Researcher: The target is the SsgA family sporulation/cell division regulator from Pseudonocardia sp. EV170527-09.

Target sequence: MPPSPATPMPKTGDLMPTHGNRRSRVTGLLGSSRCDLAAHHLHPDGRTMPITVRMLWQPRDSAVVTTWFPELVQGPVWFLSVELLAAGCDAPAGLGDVSLIPHPHNPQRAELILVGDSGRACLSLPLPPLRRFLARVPGEHAPEARR

Starting minibinder: MKAKIEKLEKVFEAEDGKLAAFNLEASDDDKDYDNKVYVYKDENGDPAIINVFNEDGVAVISYDVEKDKLEYNEDDDFDVDIDELVDKIKELLQ

Predicted complex (target, then binder):
């Protein structure tokens, strides 16, 4: 049985709103970064299903983007290489069970392919916000982030 | 400043009932917004997570209904009356 989500992001009481934005907004360049993308799960028969893909980067695990589907209580958690994601924005890239492939005709989309124990998932992702998320991730010269 | 909801139209609902998607047209004094809304339901069929995406496909509002946690994207101006949005979503999901 897959466990509950690996990252306890929502927490009560302890976070105070910032004065610049009254909500508990955390997008800091020094800390963790999160990006929720409007994706589509592509079924082999051509049907699509909208699904949110949440990507979280944390400084203490700087080579990895933790990726999951926040609506799926028993959904998988994937640990995707920052290098794979960055390479896959520009050209087909793959490592093990993960591939990221820019759409050959639509420069606004890429396909994320995830092969797990219960099957294969193909997700169409918007590239521009993914690129912006990755640009916020320091990954070029960090010794601990070598892949 | 909160945008006025001009139109909310359901464009997808999964047969297993877990999720639905909407087109959201909204406006303020000078700008029109053509956003998308993904709604994920809990096991009782009630909205549990609502994500509003801009035209680029990044969330500009995330609302965890169960925890009453509303988060905004500082890189985007879009804001909307979340209680009104939730009410309209519930009407469309009946």
């Amino acid at each position: 049985m897959p466990p509950s989500p690996a990252t306890p992001m929502p927490k009560t009481g302890d976070l105070m709103p910032t004065h610049g934005n009254r909500r508990s907004r955390v997008t800091g360049l020094l800390g963790s970064s999160r990006c929720d993308l409007a994706a589509h799960h592509l079924h082999p028969d051509g049907r699509t299903m909208p699904i949110t893909v949440r990507m979280l980067w944390q400084p203490r695990d700087s080579a990895v983007v933790t990726t999951w589907f926040p609506e799926l209580v028993q959904g998988p958690v994937w640990f995707l290489s920052v290098e794979l994601l960055a390479a896959g924005c520009d050209a087909p890239a793959g490592l093990g069970d993960v591939s990221l492939i820019p759409h050959p005709h639509n420069p606004q989309r890429a396909e994320l392919i995830l092969v797990g124990d219960s099957g294969r998932a193909c997700l169409s992702l918007p590239l521009p916000p993914l690129r912006r998320f990755l640009a916020r991730v320091p990954g070029e010269h960090a010794p601990e982030a070598r892949r | 400043m909160k945008a006025k909801i001009e139109k909310l139209e359901k464009v997808f609902e999964a047969e297993d009932g877990k999720l639905a998607a909407f087109n959201l047209e909204a406006s303020d004094d000078d700008k029109d917004y053509d956003n998308k809304v993904y709604v994920y339901k809990d096991e009782n069929g009630d909205p549990a997570i609502i994500n509003v995406f801009n035209e680029d496909g990044v969330a500009v509002i995330s609302y965890d209904v169960e925890k009453d946690k509303l988060e905004y994207n500082e890189d985007d101006d879009f804001d909307v009356d979340i209680d009104e949005l939730v009410d309209k979503i519930k009407e469309l999901l009946q």

Modeller: All structures and binding effects here are computed predictions rather than measurements.

Researcher: What is the verdict on L to I at binder position 70?

Modeller: Highly beneficial in the prediction, so this mutant becomes the baseline. L70, on the binder's sixth strand, lies against target R23. I70 packs against both R22 and R23 and forms backbone hydrogen bonds with target R22 and S24. Binder Y63 and D83 also engage R22, though binder Y38 loses its hydrogen bond to target H40. Isoleucine's beta-branched side chain favors an extended backbone, which probably helps the strands pair.

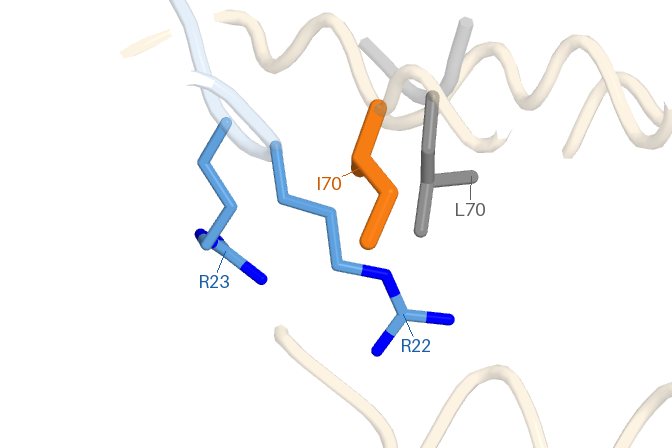
L to I at position 70 beside target R22 and R23, with the old side chain gray, the new one orange and target residues blue. Throughout, dashed lines are the polar contacts of just the one model drawn; the discussion ignores those that don't recur across predictions.

Researcher: Would F to M at 53, S to T at 62 and I to E at 70 be worth keeping?

Modeller: No, predicted binding declines sharply, and the binder cannot be placed reliably. In the baseline, F53 on the fourth strand rests on target L37, A38 and T52, while S62 only grazes target R54. Losing the ring or the strand-favoring isoleucine could hurt, but their effects cannot be separated.

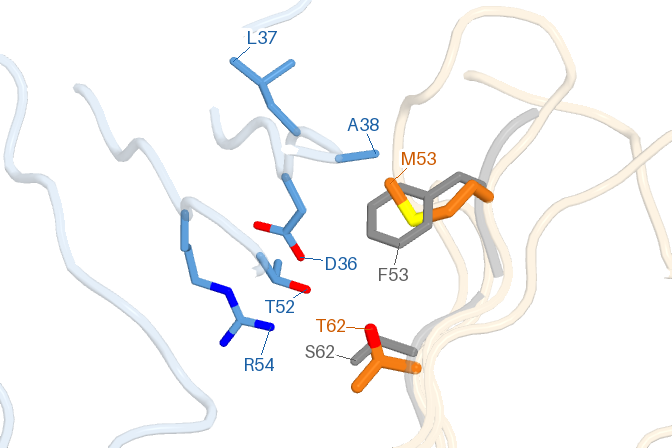
F to M at 53 and S to T at 62, overlaid on the baseline pose near target D36, L37, A38, T52 and R54.

Researcher: Which way does binding move with L to I at 19, F to Y at 53 and Y to L at 72?

Modeller: Steeply downward in the model, with no trustworthy pose. Baseline L19 touches target M49 and P50, and Y72 lies along target R23 to R25. A hydroxyl at 53 may suit its largely nonpolar contacts poorly, but no single mutation can be blamed.

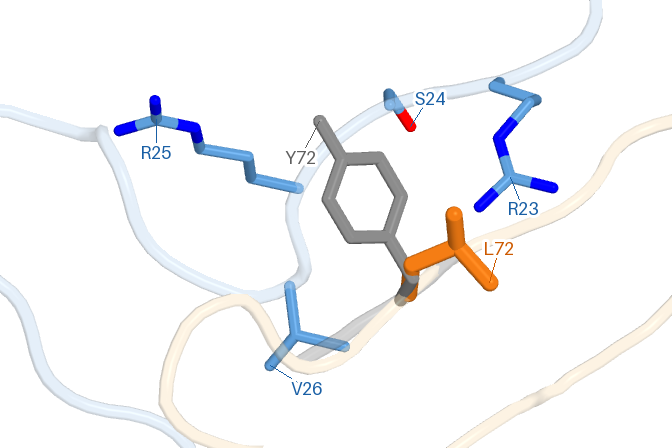
Y to L at 72, overlaid on the baseline pose beside target R23, S24, R25 and V26.

Researcher: Is binding gained or reduced with F to L at 12, A to E at 59 and K to R at 69?

Modeller: Greatly reduced, by prediction, and the placement becomes uncertain. F12, on the first strand, covers target M49 and P50, while K69 hardly reaches target R22. Loop residue A59 pairs its backbone with target D36 and packs against it, so glutamate there might be repelled.

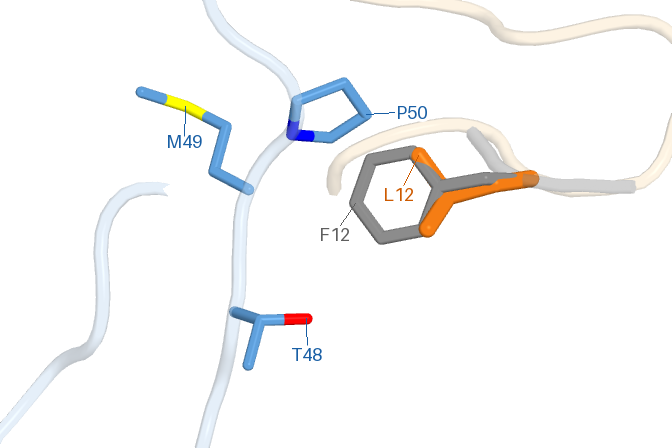
F to L at 12, overlaid on the baseline pose near target T48, M49 and P50.

Researcher: And the verdict on S to Y at 62 alone?

Modeller: Predicted to be severely detrimental, with no convincing complex. The fifth-strand serine makes only glancing contact with target R54, so there is little to lose. More likely, the bulky ring does not fit.

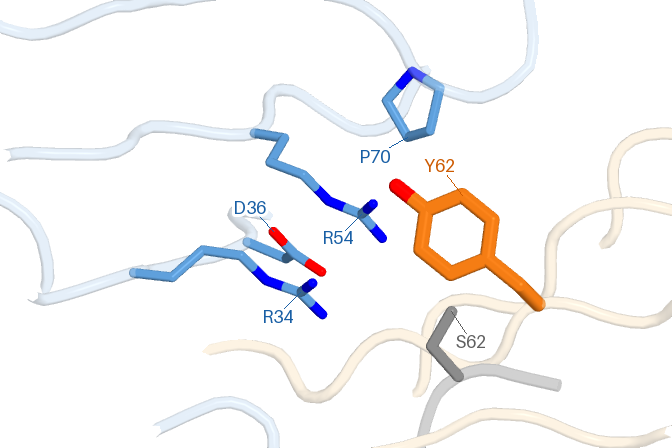
S to Y at 62, overlaid on the baseline pose among target R34, D36, R54 and P70.

Researcher: Should we keep A to G at 48, N to T at 51 and E to K at 66?

Modeller: Yes, predicted binding improves, and all three enter the baseline. Positions 48 and 66 have no persistent target contact before or after. On the fourth strand, N51 hydrogen bonds to target T52 and E71, whereas T51 merely brushes them. The contacts do not explain the gain, though threonine may steady the strand.

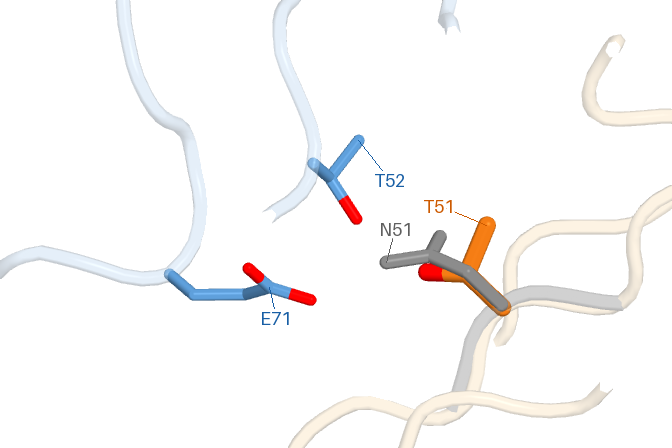
N to T at 51 beside target T52 and E71.

Researcher: What direction does binding take with Y to L at 38, K to E at 69 and I to L at 70?

Modeller: Far downward in the prediction, without a dependable pose. Baseline Y38, on the third strand, packs against target A38, P50 and I51 and hydrogen bonds to the backbone of A39. K69 bonds to the backbone of target N21. Both side chains are replaced and the helpful isoleucine is undone, so there are several suspects.

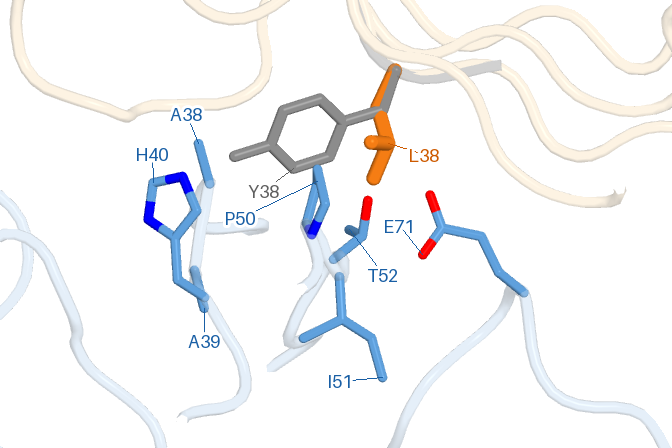
Y to L at 38, overlaid on the baseline pose near target A38 to H40, P50 to T52 and E71.

Researcher: Do V to A at 58, A to V at 59 and Y to N at 72 add or cost binding?

Modeller: They are expected to cost a great deal, and no clear binding mode emerges. Loop residue V58 touches target P129, and alanine may fall short of it. Valine at 59 could crowd target D36. Asparagine is a poor strand former and might disturb the backbone pairing of position 72 with target S24 and V26.

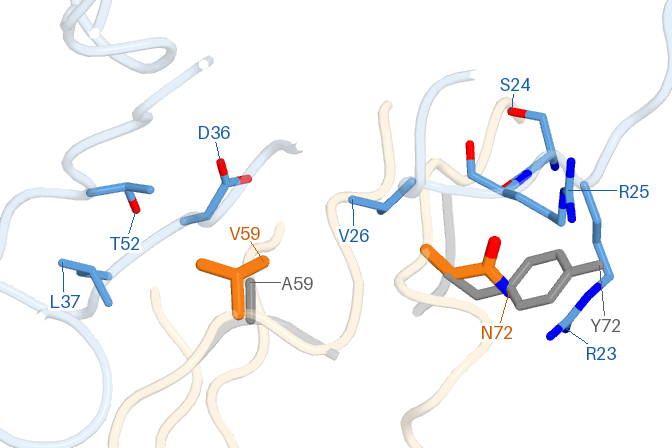
Y to N at 72 and A to V at 59, overlaid on the baseline pose near target R23 to V26, D36, L37 and T52.

Researcher: Your verdict on Y to Q at 38, F to W at 53 and I to V at 82?

Modeller: Very detrimental as modelled, with the pose unresolved. Helix residue I82 scarcely meets target R22. The other mutations alter the rings lying against target A38, removing one and enlarging the other, which plausibly spoils the fit.

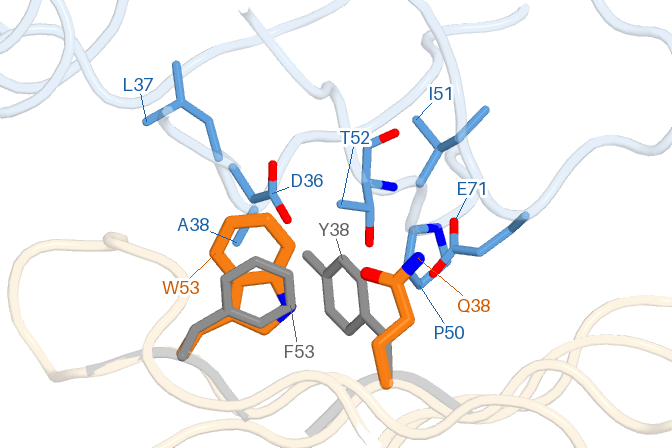
Y to Q at 38 and F to W at 53, overlaid on the baseline pose near target D36 to A38, P50 to T52 and E71.

Researcher: Is Y to W at 38 worth adopting by itself?

Modeller: No, computed binding declines. Tryptophan retains the packing on target A38, P50 and I51 but drops the hydrogen bond to A39. Binder A21 also leaves target P50, and binder D79 loses its salt bridge with target R23. New contacts, from binder V58 to target C35 and binder E71 to target R54, apparently do not compensate.

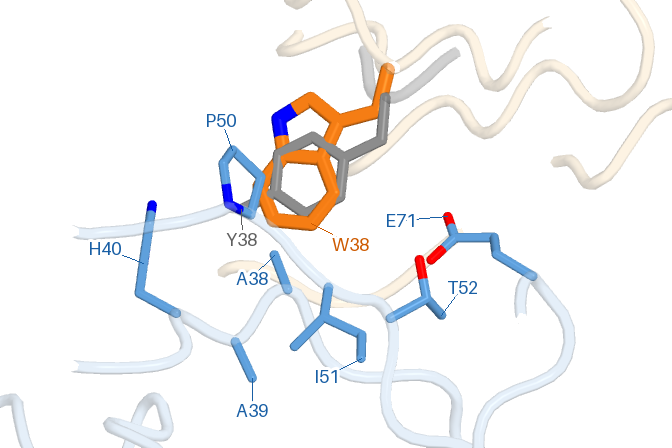
Y to W at 38 beside target A38 to H40, P50 to T52 and E71.

Researcher: Where does binding go with Y to Q at 63, K to V at 69 and E to N at 71?

Modeller: Sharply downward, the model predicts, with no credible placement. Baseline Y63 hydrogen bonds to target R22, K69 bonds to target N21, and binder E71 forms a salt bridge with target R34. Removing these polar anchors together probably loosens the sixth strand's hold.

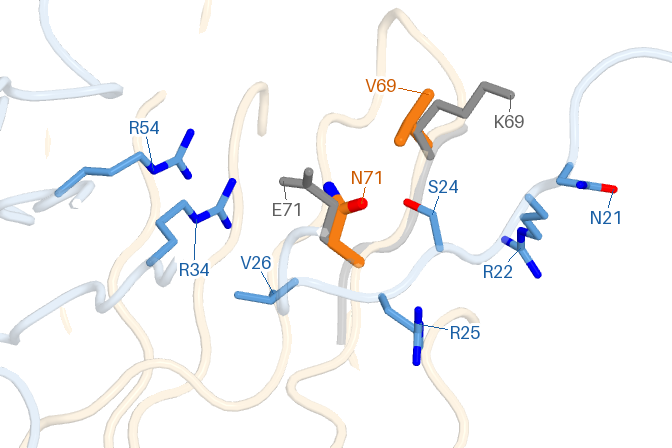
E to N at 71 and K to V at 69, overlaid on the baseline pose near target N21, R22, S24 to V26, R34 and R54.

Researcher: Is binding gained or reduced with Y to W at 38, Y to F at 40 and Y to L at 72?

Modeller: Gained, by prediction, making this the new baseline. W38 again keeps its packing without the hydrogen bond, and F40 touches target E71 as the tyrosine does. L72 gives up the ring's packing on target R23 to R25 but preserves the backbone pairing with S24 and V26. Binder E71 now packs on target V26, while binder E74 trades a salt bridge with target R25 for contact with T27. Binder A21 and F53 lose contact with target P50 and L37, respectively. Since W38 alone is unfavorable, the benefit presumably needs F40, L72 or both.

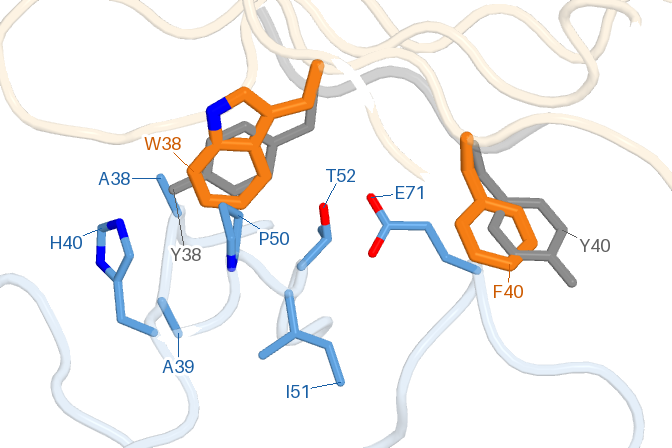
Y to W at 38 and Y to F at 40 beside target A38 to H40, P50 to T52 and E71.

Researcher: What about D to H at 75?

Modeller: Strongly detrimental in the prediction. This loop aspartate forms a salt bridge with target R136, whereas histidine, usually uncharged, offers only a hydrogen bond. Binder E71 and L72 also lose their contacts with target V26, suggesting that the charge pair helps hold the strand's end in place.

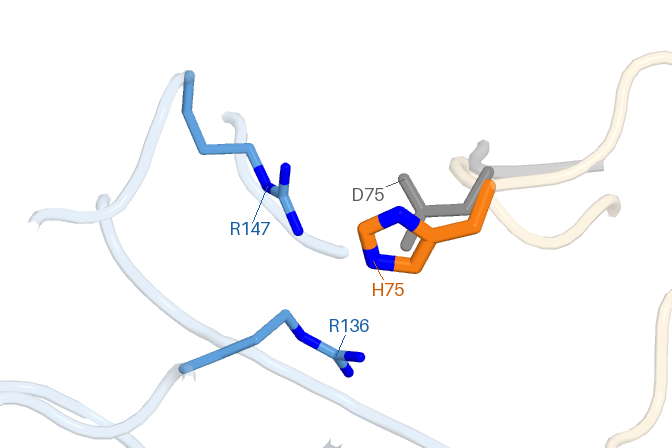
D to H at 75 near target R136 and R147.

Researcher: Would D to Q at 68 be worth keeping?

Modeller: No, modelled binding falls a long way. D68, on the sixth strand, packs against target R22 and forms a salt bridge with it. Neutral glutamine makes no lasting target contact, and binder E74 loses its packing on target T27. The aspartate seems to secure this end of the strand.

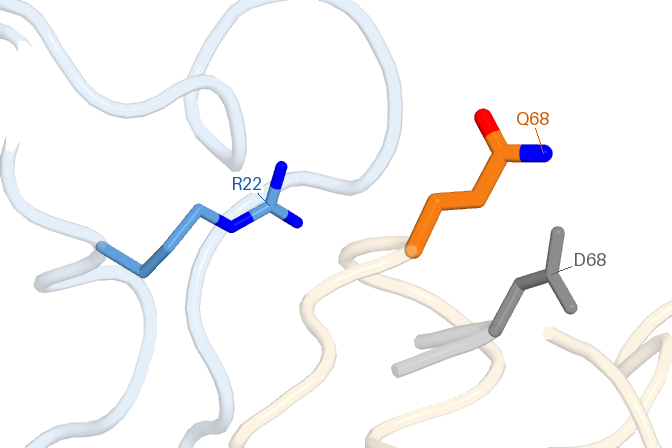
D to Q at 68 beside target R22.

Researcher: Which way does binding shift with A to R at 14, D to E at 68 and E to W at 71?

Modeller: Well downward, as computed. Loop position 14 goes from grazing target M49 to packing on it and bonding to the backbone of P50. However, E68 loses target R22 despite keeping its charge, so length may matter too. W71 packs on target S24 and R34 but forfeits the salt bridges to R34 and R54, and binder I70 detaches from target R22. These losses likely outweigh the gains.

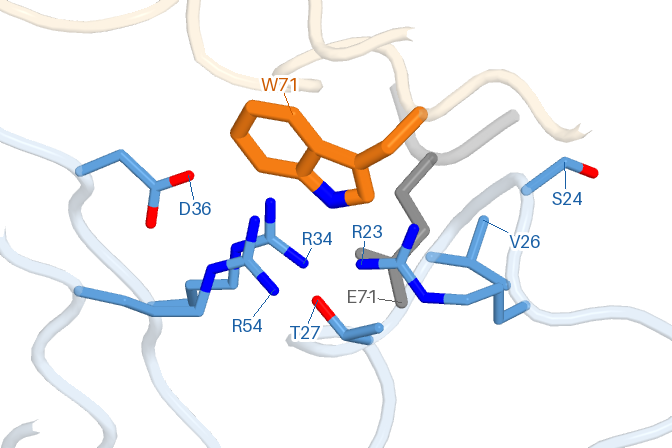
E to W at 71 among target R23, S24, V26, T27, R34, D36 and R54.

Researcher: Which design comes out best, and what does this target want?

Modeller: The best is the baseline carrying W38, F40, G48, T51, K66, I70 and L72, confidently placed and predicted to bind far better than the start.

Final sequence: MKAKIEKLEKVFEAEDGKLAAFNLEASDDDKDYDNKVWVFKDENGDPGIITVFNEDGVAVISYDVKKDKIELNEDDDFDVDIDELVDKIKELLQ

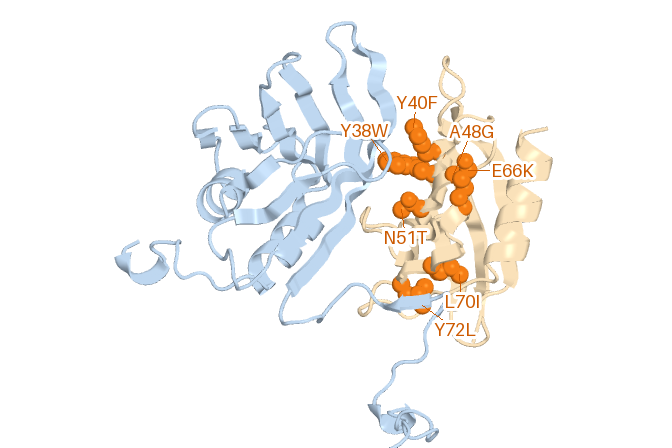
The final complex, with the target pale blue, the binder pale orange and side chains that differ from the start as orange spheres.

Modeller: The predictions favor a binder strand pairing with target R22, S24 and V26, with isoleucine at 70. Around it, they favor acidic side chains facing the target's arginines: binder D68 for R22, E71 for R34 and R54, and D75 for R136, alongside D56 for R132, D79 for R23 and D83 for R22.

They also favor nonpolar cover for target A38, P50 and I51, supplied by binder F12, L19, F53 and an aromatic at 38, with tryptophan coming out ahead only alongside F40 and L72. Small, uncharged A59 appears to suit the backbone pairing at target D36, though that evidence comes from combined mutations.

The predictions argue against a bulky ring at 62, neutralizing D68 or D75, and probably lengthening D68 or replacing binder E71.